Shaping a minibinder against a bacterial STAS domain

An arginine on one helix of the target, a bacterial STAS domain-containing protein, offers a binder both a positive charge and a long stem to lean on. Facing it is an 88-residue helical minibinder. All structures and binding effects here are computed, not observed.

Target: MEREIRTSTVSANIKRNRLDITLRGAISKKEAERLYTDIRFCTSDLEPGFAVITDLTEANLGHLAAIGTFRKITKYLAEKQVGPVVRVVGQASIIFRQIAKLSSETSYKPKYTKTREEAEQLLAELAEKVAVA

Starting binder: MSEEEIDKALERIMAGAMARIYAALRKEFPDYSEEEIRKLGNAVMFAWIDLSQGFDNDPEAFERRLQSKDLKKLIDELRKVLKEEEKQ

Structure prediction before any mutation:
Amino acid sequence: MEREIRTSTVSANIKRNRLDITLRGAISKKEAERLYTDIRFCTSDLEPGFAVITDLTEANLGHLAAIGTFRKITKYLAEKQVGPVVRVVGQASIIFRQIAKLSSETSYKPKYTKTREEAEQLLAELAEKVAVA
Amino acid sequence: MSEEEIDKALERIMAGAMARIYAALRKEFPDYSEEEIRKLGNAVMFAWIDLSQGFDNDPEAFERRLQSKDLKKLIDELRKVLKEEEKQ
């Protein structure tokens, strides 16, 4: 019988050198710390320059107490020399893009796509650019 | 500031802004159901939390952006863009 409960997941795609994160539901501080542990495990199998896809399409407003843990995750990924970062945000892509315009003065600029397929296409195109250069 | 102090400041800033953001969304989108407002508010809050990572060492700069004309501009732009989506 297929499981009915869906939880947030982290996996390593070694062939693509990519970290895949899917967030589901409202993320508590405890859940964010579990995600951080899983991210450290998965990243150990990846090489510097690894991409990240974060699928937010099933995520709800998280607990604000988790902000610190997500900041730790972002710093960890930078220390491990993360490459391109893409957020899959569905119909909210318009909102994220408008808010990203307001942040033009910061260097932290993930890419935002509507679908997982668009995220994978974007990363494939970026990988081709690096290989030609 | 220590990392814990930065985290607490960002939590406080977002908590203080949450009621304002949802109230503004209800005002600007009066025809939306509670579920639609919740989805929209979730997206706005997620986007601001994602943006907060760019203000890692300066929560006061982030707070100024949330409390300034930038929030009003965001709401105005969202209304324009979402109205265009409804025509399609």
């Amino acid at each position: 019988m297929e499981r009915e409960i869906r939880t947030s997941t982290v996996s390593a795609n070694i062939k693509r050198n990519r970290l895949d994160i899917t967030l589901r539901g409202a993320i508590s501080k405890k859940e964010a710390e579990r995600l951080y542990t899983d991210i450290r495990f998965c990243t150990s199998d990846l090489e510097p320059g690894f991409a990240v896809i974060t699928d937010l399409t099933e995520a709800n407003l998280g607990h604000l107490a988790a902000i610190g843990t997500f900041r730790k995750i972002t710093k960890y990924l930078a220390e491990k020399q993360v490459g391109p970062v893409v957020r899959v945000v569905g119909q909210a892509s318009i909102i994220f893009r408008q808010i990203a315009k307001l942040s033009s003065e910061t260097s932290y600029k993930p890419k935002y796509t509507k679908t997982r397929e668009e995220a994978e296409q974007l990363l494939a195109e970026l990988a081709e650019k690096v290989a030609v250069a | 500031m220590s990392e814990e102090e930065i985290d607490k400041a960002l939590e406080r800033i977002m908590a203080g802004a949450m009621a304002r953001i949802y109230a503004a969304l209800r005002k600007e989108f009066p025809d939306y159901s509670e579920e639609e407002i919740r989805k929209l508010g979730n997206a706005v809050m997620f986007a601001w939390i994602d943006l907060s990572q760019g203000f890692d060492n300066d929560p006061e700069a982030f707070e100024r952006r949330l409390q300034s004309k930038d929030l009003k501009k965001l709401i105005d732009e969202l209304r324009k863009v979402l109205k265009e989506e409804e025509k399609q």

That arginine is target R71. The site also includes the target's loop around L61 and its helix bearing I95 and I99. Each candidate makes substitutions in the binder and is compared with the reference, the best design so far.

The first candidate combines Y22W and K73R. Binder Y22 grazes target L61, and K73 rests against target L102. Is the predicted effect on affinity enhancing, neutral or detrimental?

Result: neutral, so the reference stays. W22 still only grazes L61, and R73 finds no lasting partner. The lysine's contact appears dispensable.

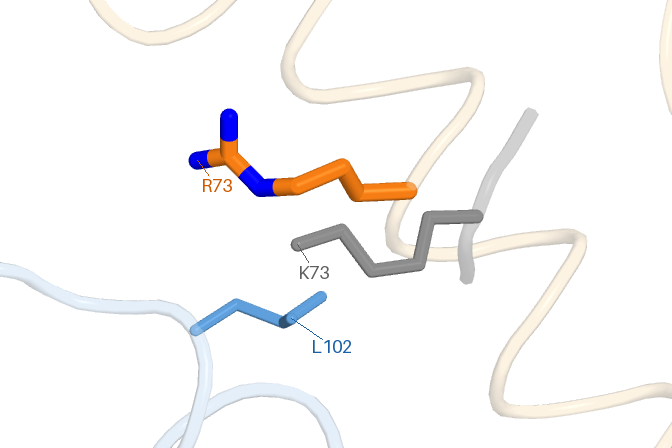
K73R near target L102, with the old side chain gray, the new one orange and target residues blue. These views use one predicted model apiece and draw its polar contacts as dashes; the description keeps to bonds found in a majority of the models.

D70L and V81W both lie in binder helix 4, where D70 brushes target L102 and V81 meets target I94. How does this candidate compare with the reference?

Result: it probably matches it and is set aside. L70 settles against L102 and W81 adds target Q91, while binder N42 loses target L61. Extra hydrophobic contact need not bring a predicted gain.

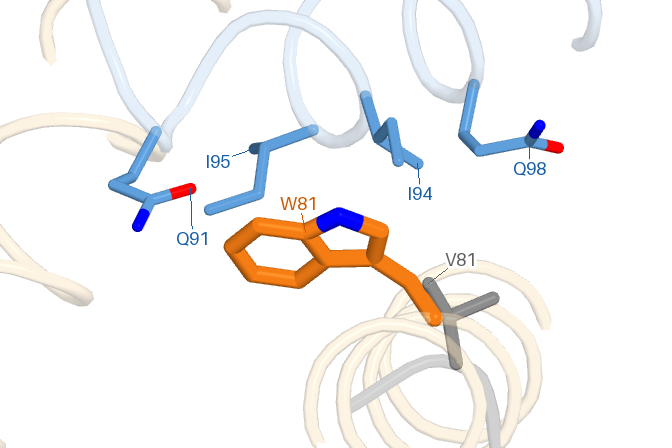
V81W with target Q91, I94, I95 and Q98.

A47G removes a helix 2 methyl group that touches target F96 and I99. Is it predicted to strengthen binding?

Result: no, it is probably neutral, and alanine stays. Glycine hardly reaches either residue. Binder A43 picks up F96, which may compensate, although helix 1 sheds some contacts.

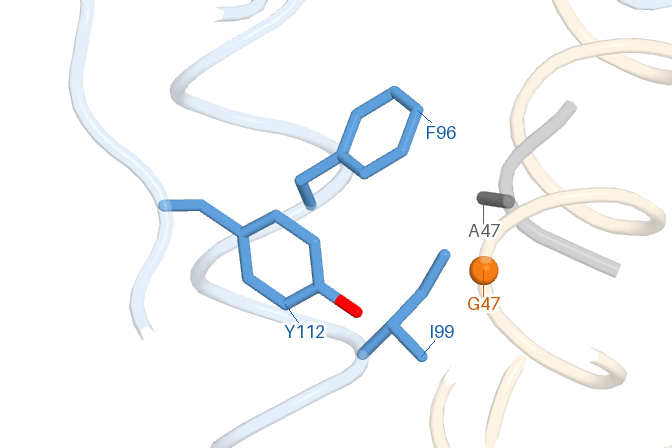
A47G with target F96, I99 and Y112.

E3F and D56Y replace acids in binder helix 1 and the loop after helix 2, each salt-bridged to target R71 and K75. Is this candidate worth synthesizing on the grounds of predicted tighter binding?

Result: no, it is predicted to bind worse and is dropped. F3 makes no stable contact, and Y56 merely leans on R71. Aromatic rings cannot balance this patch's positive charge, a likely cause, though the two effects are not separated.

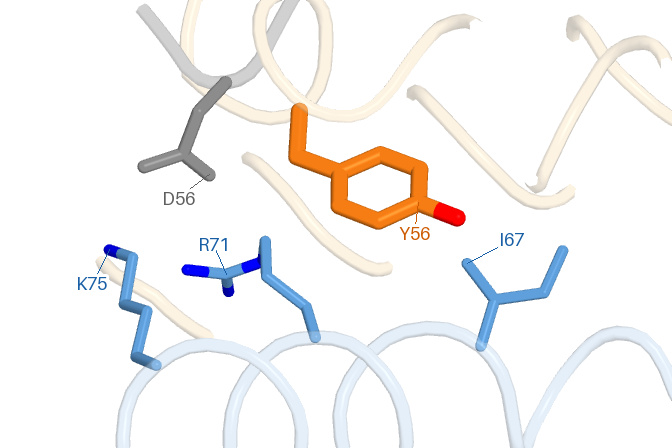
D56Y with target I67, R71 and K75.

Y22R puts a charge in place of the helix 1 tyrosine that skims target L61. Is it expected to make a better binder?

Result: no, it is predicted to be no different, and tyrosine stays. R22 has no consistent target contact, so position 22 seems peripheral. Binder E3 also loses its salt bridges here, hinting that they are not essential.

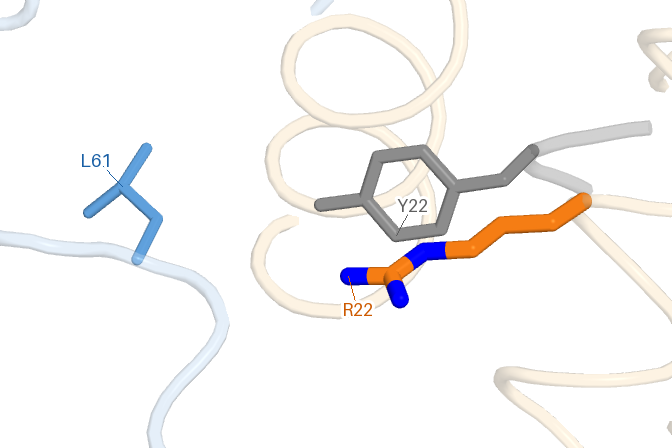
Y22R near target L61.

L78I and V81E alter helix 4, where L78 touches target I95 and V81 touches target I94. Would you class their modelled effect as enhancing, neutral or detrimental?

Result: enhancing, and this becomes the reference. Both positions keep their partners, but the binder shifts. Its D7 gains a salt bridge to target K75 and its R38 reaches target N60, while E3 loses target R71. The new seating may explain the gain, which cannot be assigned to either substitution.

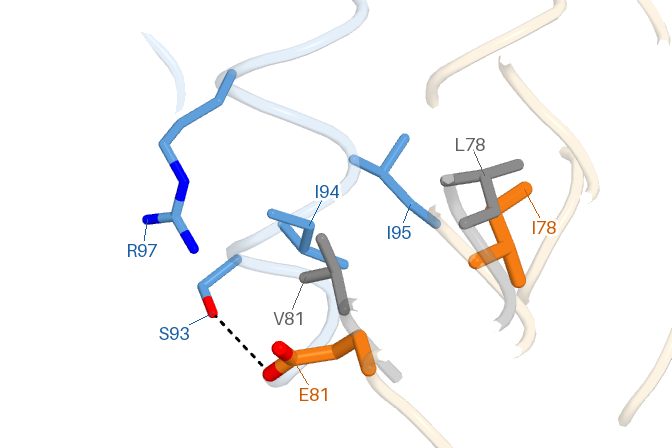
V81E and L78I with target S93, I94, I95 and R97, the old binder laid onto the new pose.

R38E reverses the charge of a helix 2 residue lying against target N60. How does it fare against the reference?

Result: it probably matches it and is not kept. E38 touches N60 and also target G62. This uncharged stretch of loop seems indifferent to the sign of the charge.

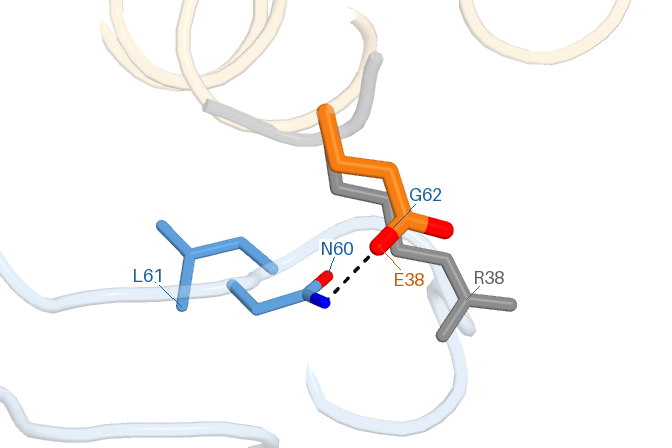
R38E with target N60, L61 and G62.

I49M and Q53L sit a turn apart in helix 2. I49 contacts target I67, F70 and R71, and Q53 contacts target T74 and K75. Are they expected to strengthen binding?

Result: yes, likely, and both enter the reference. The binder moves again, placing M49 against target L61 and I67, and L53 against target F70, R71 and Y108. Binder E3 regains its bridge to R71. Flexible methionine and nonpolar leucine plausibly suit this largely hydrophobic surface, though they are tested only together.

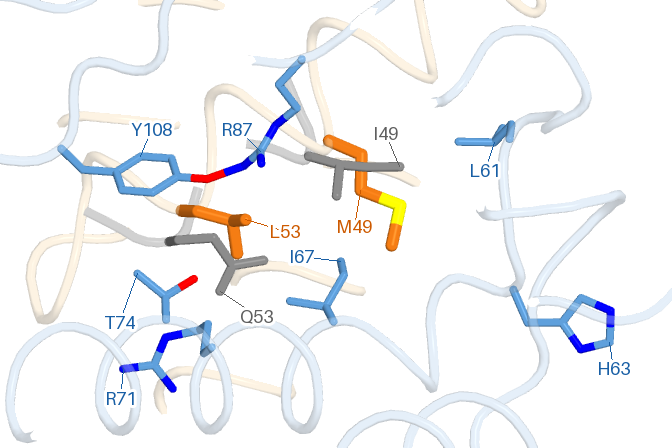
Q53L and I49M with target L61, I67, R71, T74 and Y108, the old binder laid onto the new pose.

L40V shortens a helix 2 residue touching target I95. D50E lengthens an acid that forms a salt bridge with target R87 and a hydrogen bond with target Y112. Is the pair worth making if the goal is a predicted gain in affinity?

Result: probably not, as computed binding looks unchanged, so the reference stands. In a shifted pose, V40 still meets I95, and E50 keeps R87 but trades Y112 for contact with target Y108. Either acid seems able to serve R87.

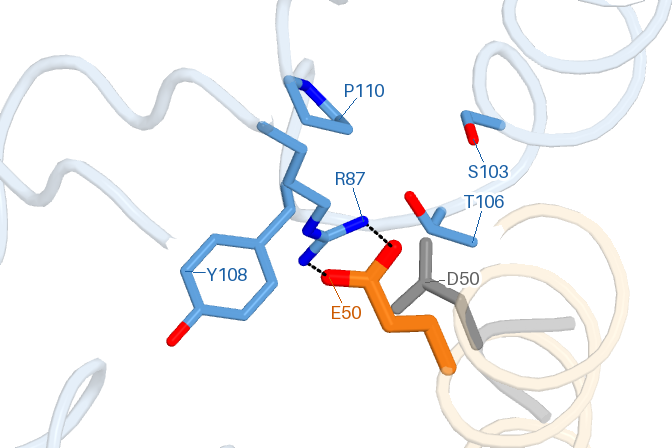
D50E with target R87, S103, Y108 and P110, the old binder laid onto the new pose.

E81A trims the helix 4 glutamate, which now touches target I94 and hydrogen-bonds to target Q98. Does this improve the binder?

Result: no, the prediction is about the same, and glutamate remains. Alanine loses the hydrogen bond and scarcely reaches I94. The glutamate's side chain therefore seems to contribute little, despite arriving in an improved design.

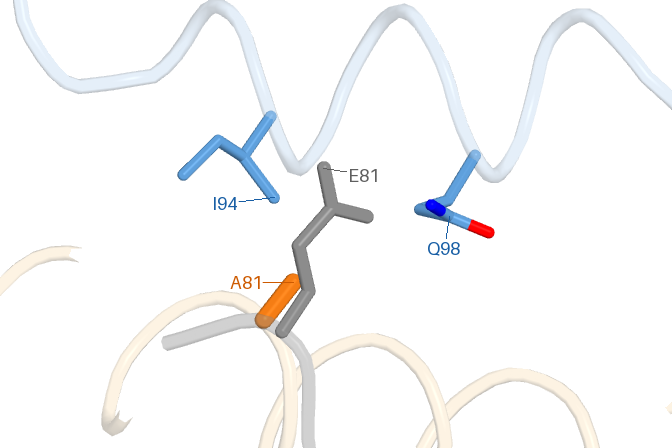
E81A with target I94 and Q98.

A47F and L53H bring rings into helix 2. A47 faces target F96 and I99, while L53 lies against target F70, R71 and Y108. Is the expected effect enhancing, neutral or detrimental?

Result: detrimental, and both are discarded. The pose changes. F47 keeps alanine's partners, but H53 leaves leucine's to hydrogen-bond with target T74 and touch K75. Crowding at 47, lost nonpolar contact at 53, or both could be responsible.

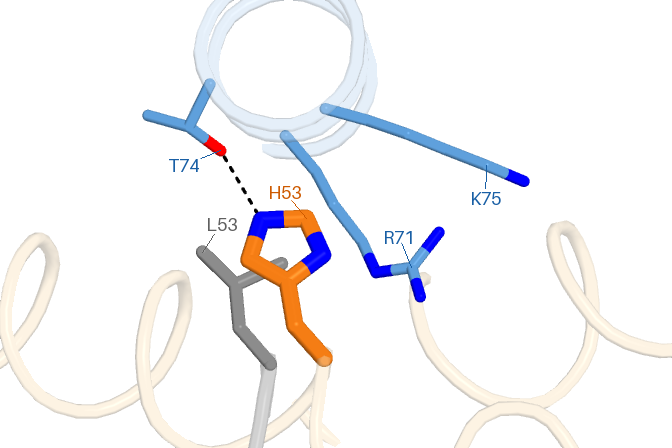
L53H with target R71, T74 and K75, the old binder laid onto the new pose.

V44L enlarges a helix 2 residue that meets target I95 and I99. How does it measure up to the reference?

Result: it probably performs equally, so valine stays. Leucine touches the same isoleucines, suggesting that either aliphatic side chain is adequate.

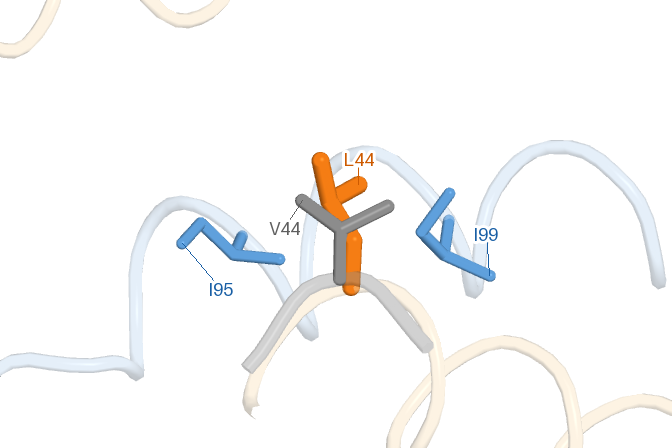
V44L with target I95 and I99.

F46M replaces a helix 2 ring nestled among target L56, A59, N60, L61 and F96. Is it predicted to give stronger binding?

Result: yes, likely, and M46 joins the reference. Methionine retains A59, N60 and L61 but gives up L56 and F96, while binder N42 gains a hydrogen bond to N60. A slimmer, more flexible hydrophobic chain may let the helix fit the loop better.

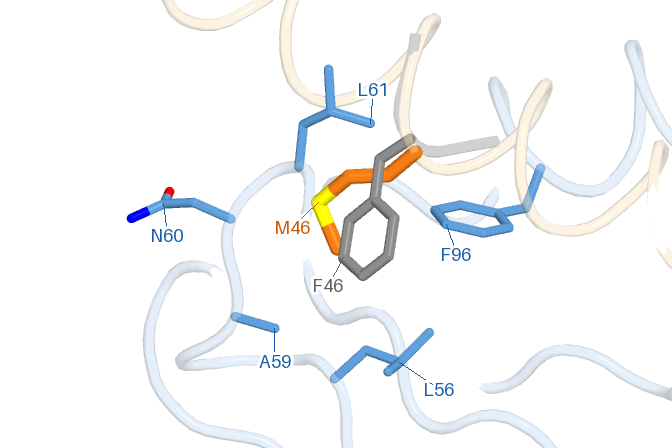
F46M with target L56, A59, N60, L61 and F96.

M46R and L51G change two hydrophobic residues in helix 2. M46 sits against target A59, N60 and L61, and L51 against target I99, L102 and S103. Would this candidate be worth synthesizing?

Result: no, it is expected to bind far worse and is rejected. No reliable binding pose emerges, so new contacts cannot be described. Arginine may force a charge into a nonpolar spot, and glycine may leave a cavity and loosen the helix, but their shares are unknown.

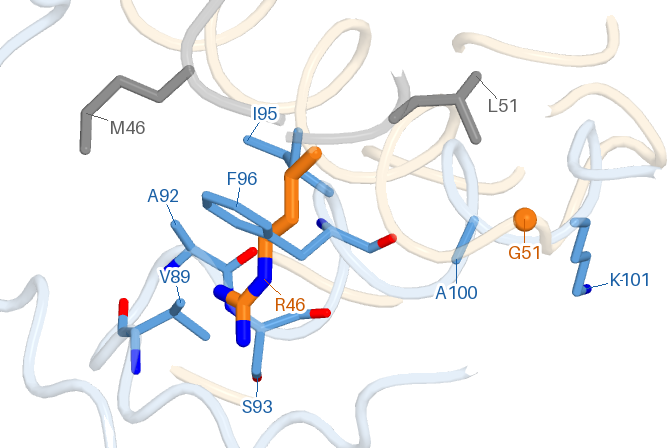
M46R and L51G with target V89, A92, I95, F96 and A100, the variant laid onto the earlier design's pose.

E77N removes a charge from helix 4, at a residue only glancing off target Q98. Is the binder better for it?

Result: no, it is modelled as no different, and glutamate stays. Asparagine is just as loosely engaged with Q98, as expected at the rim of an interface.

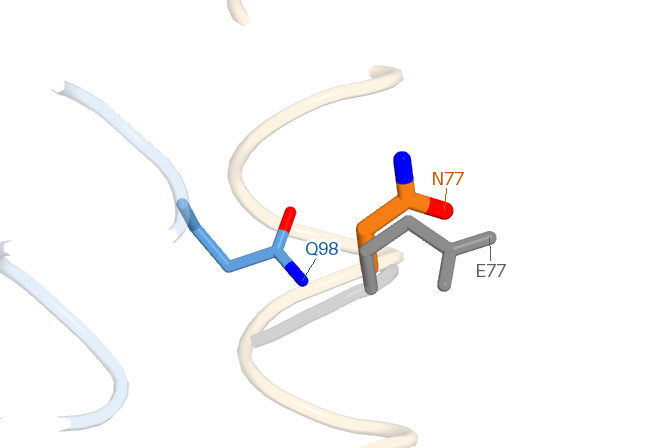
E77N near target Q98.

W48L shrinks a helix 2 tryptophan that contacts target I99 and L102. Is its computed effect enhancing, neutral or detrimental?

Result: enhancing, making this the reference. L48 touches only I99. Binder F55 now reaches target S103 and S104, and binder L74 exchanges I99 for target K101. Removing the bulky ring may let neighbouring parts of the binder settle onto the target.

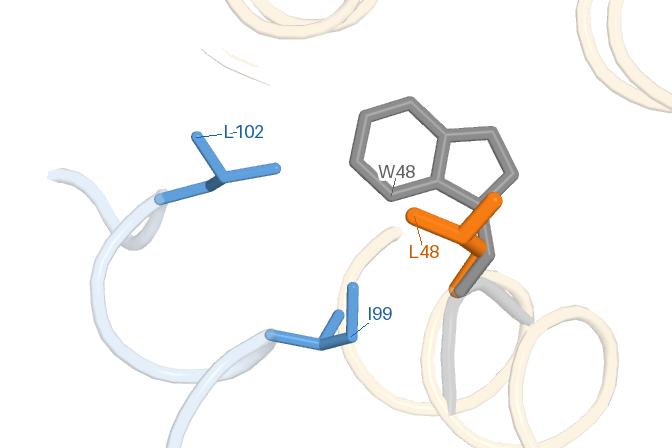
W48L with target I99 and L102.

The best design overall carries F46M, W48L, I49M, Q53L, L78I and V81E. It is predicted to bind far better than the start, with a confidently modelled interface.

Final binder: MSEEEIDKALERIMAGAMARIYAALRKEFPDYSEEEIRKLGNAVMMALMDLSLGFDNDPEAFERRLQSKDLKKLIDEIRKELKEEEKQ

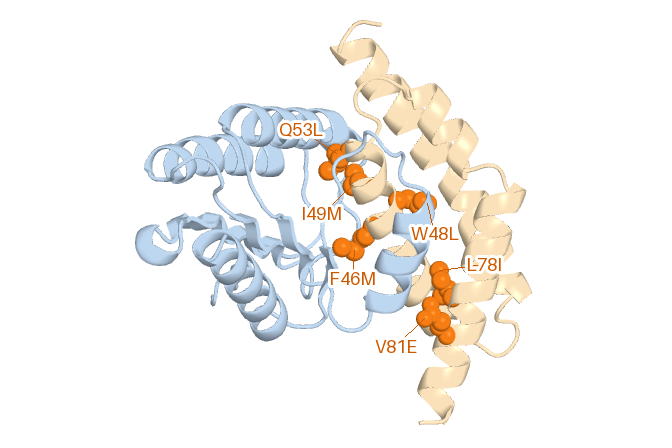
The final complex, with the target pale blue, the binder pale orange and side chains that differ from the start as orange spheres.

The predictions favor a hydrophobic binder helix 2 with side chains of moderate size. The clearest evidence is for methionine at 46 against the target's A59 to L61 loop and leucine at 48 against target I99, each preferred to an aromatic ring. M49 and L53 are favored as a pair on the target surface spanning L61, I67, F70 and R71. Binder L51 covers target L102 and S103, and I78, also supported only as part of a pair, covers target I95.

Around this core, the models favor keeping acids facing the target's basic residues: binder E3, D7 and D56 at the R71 and K75 patch, and an acid at 50 for target R87. Binder positions 22, 38, 73, 77 and 81 appear tolerant. The combinations to avoid, by these predictions, are aromatics at 3 and 56, phenylalanine at 47 with histidine at 53, and above all arginine at 46 with glycine at 51.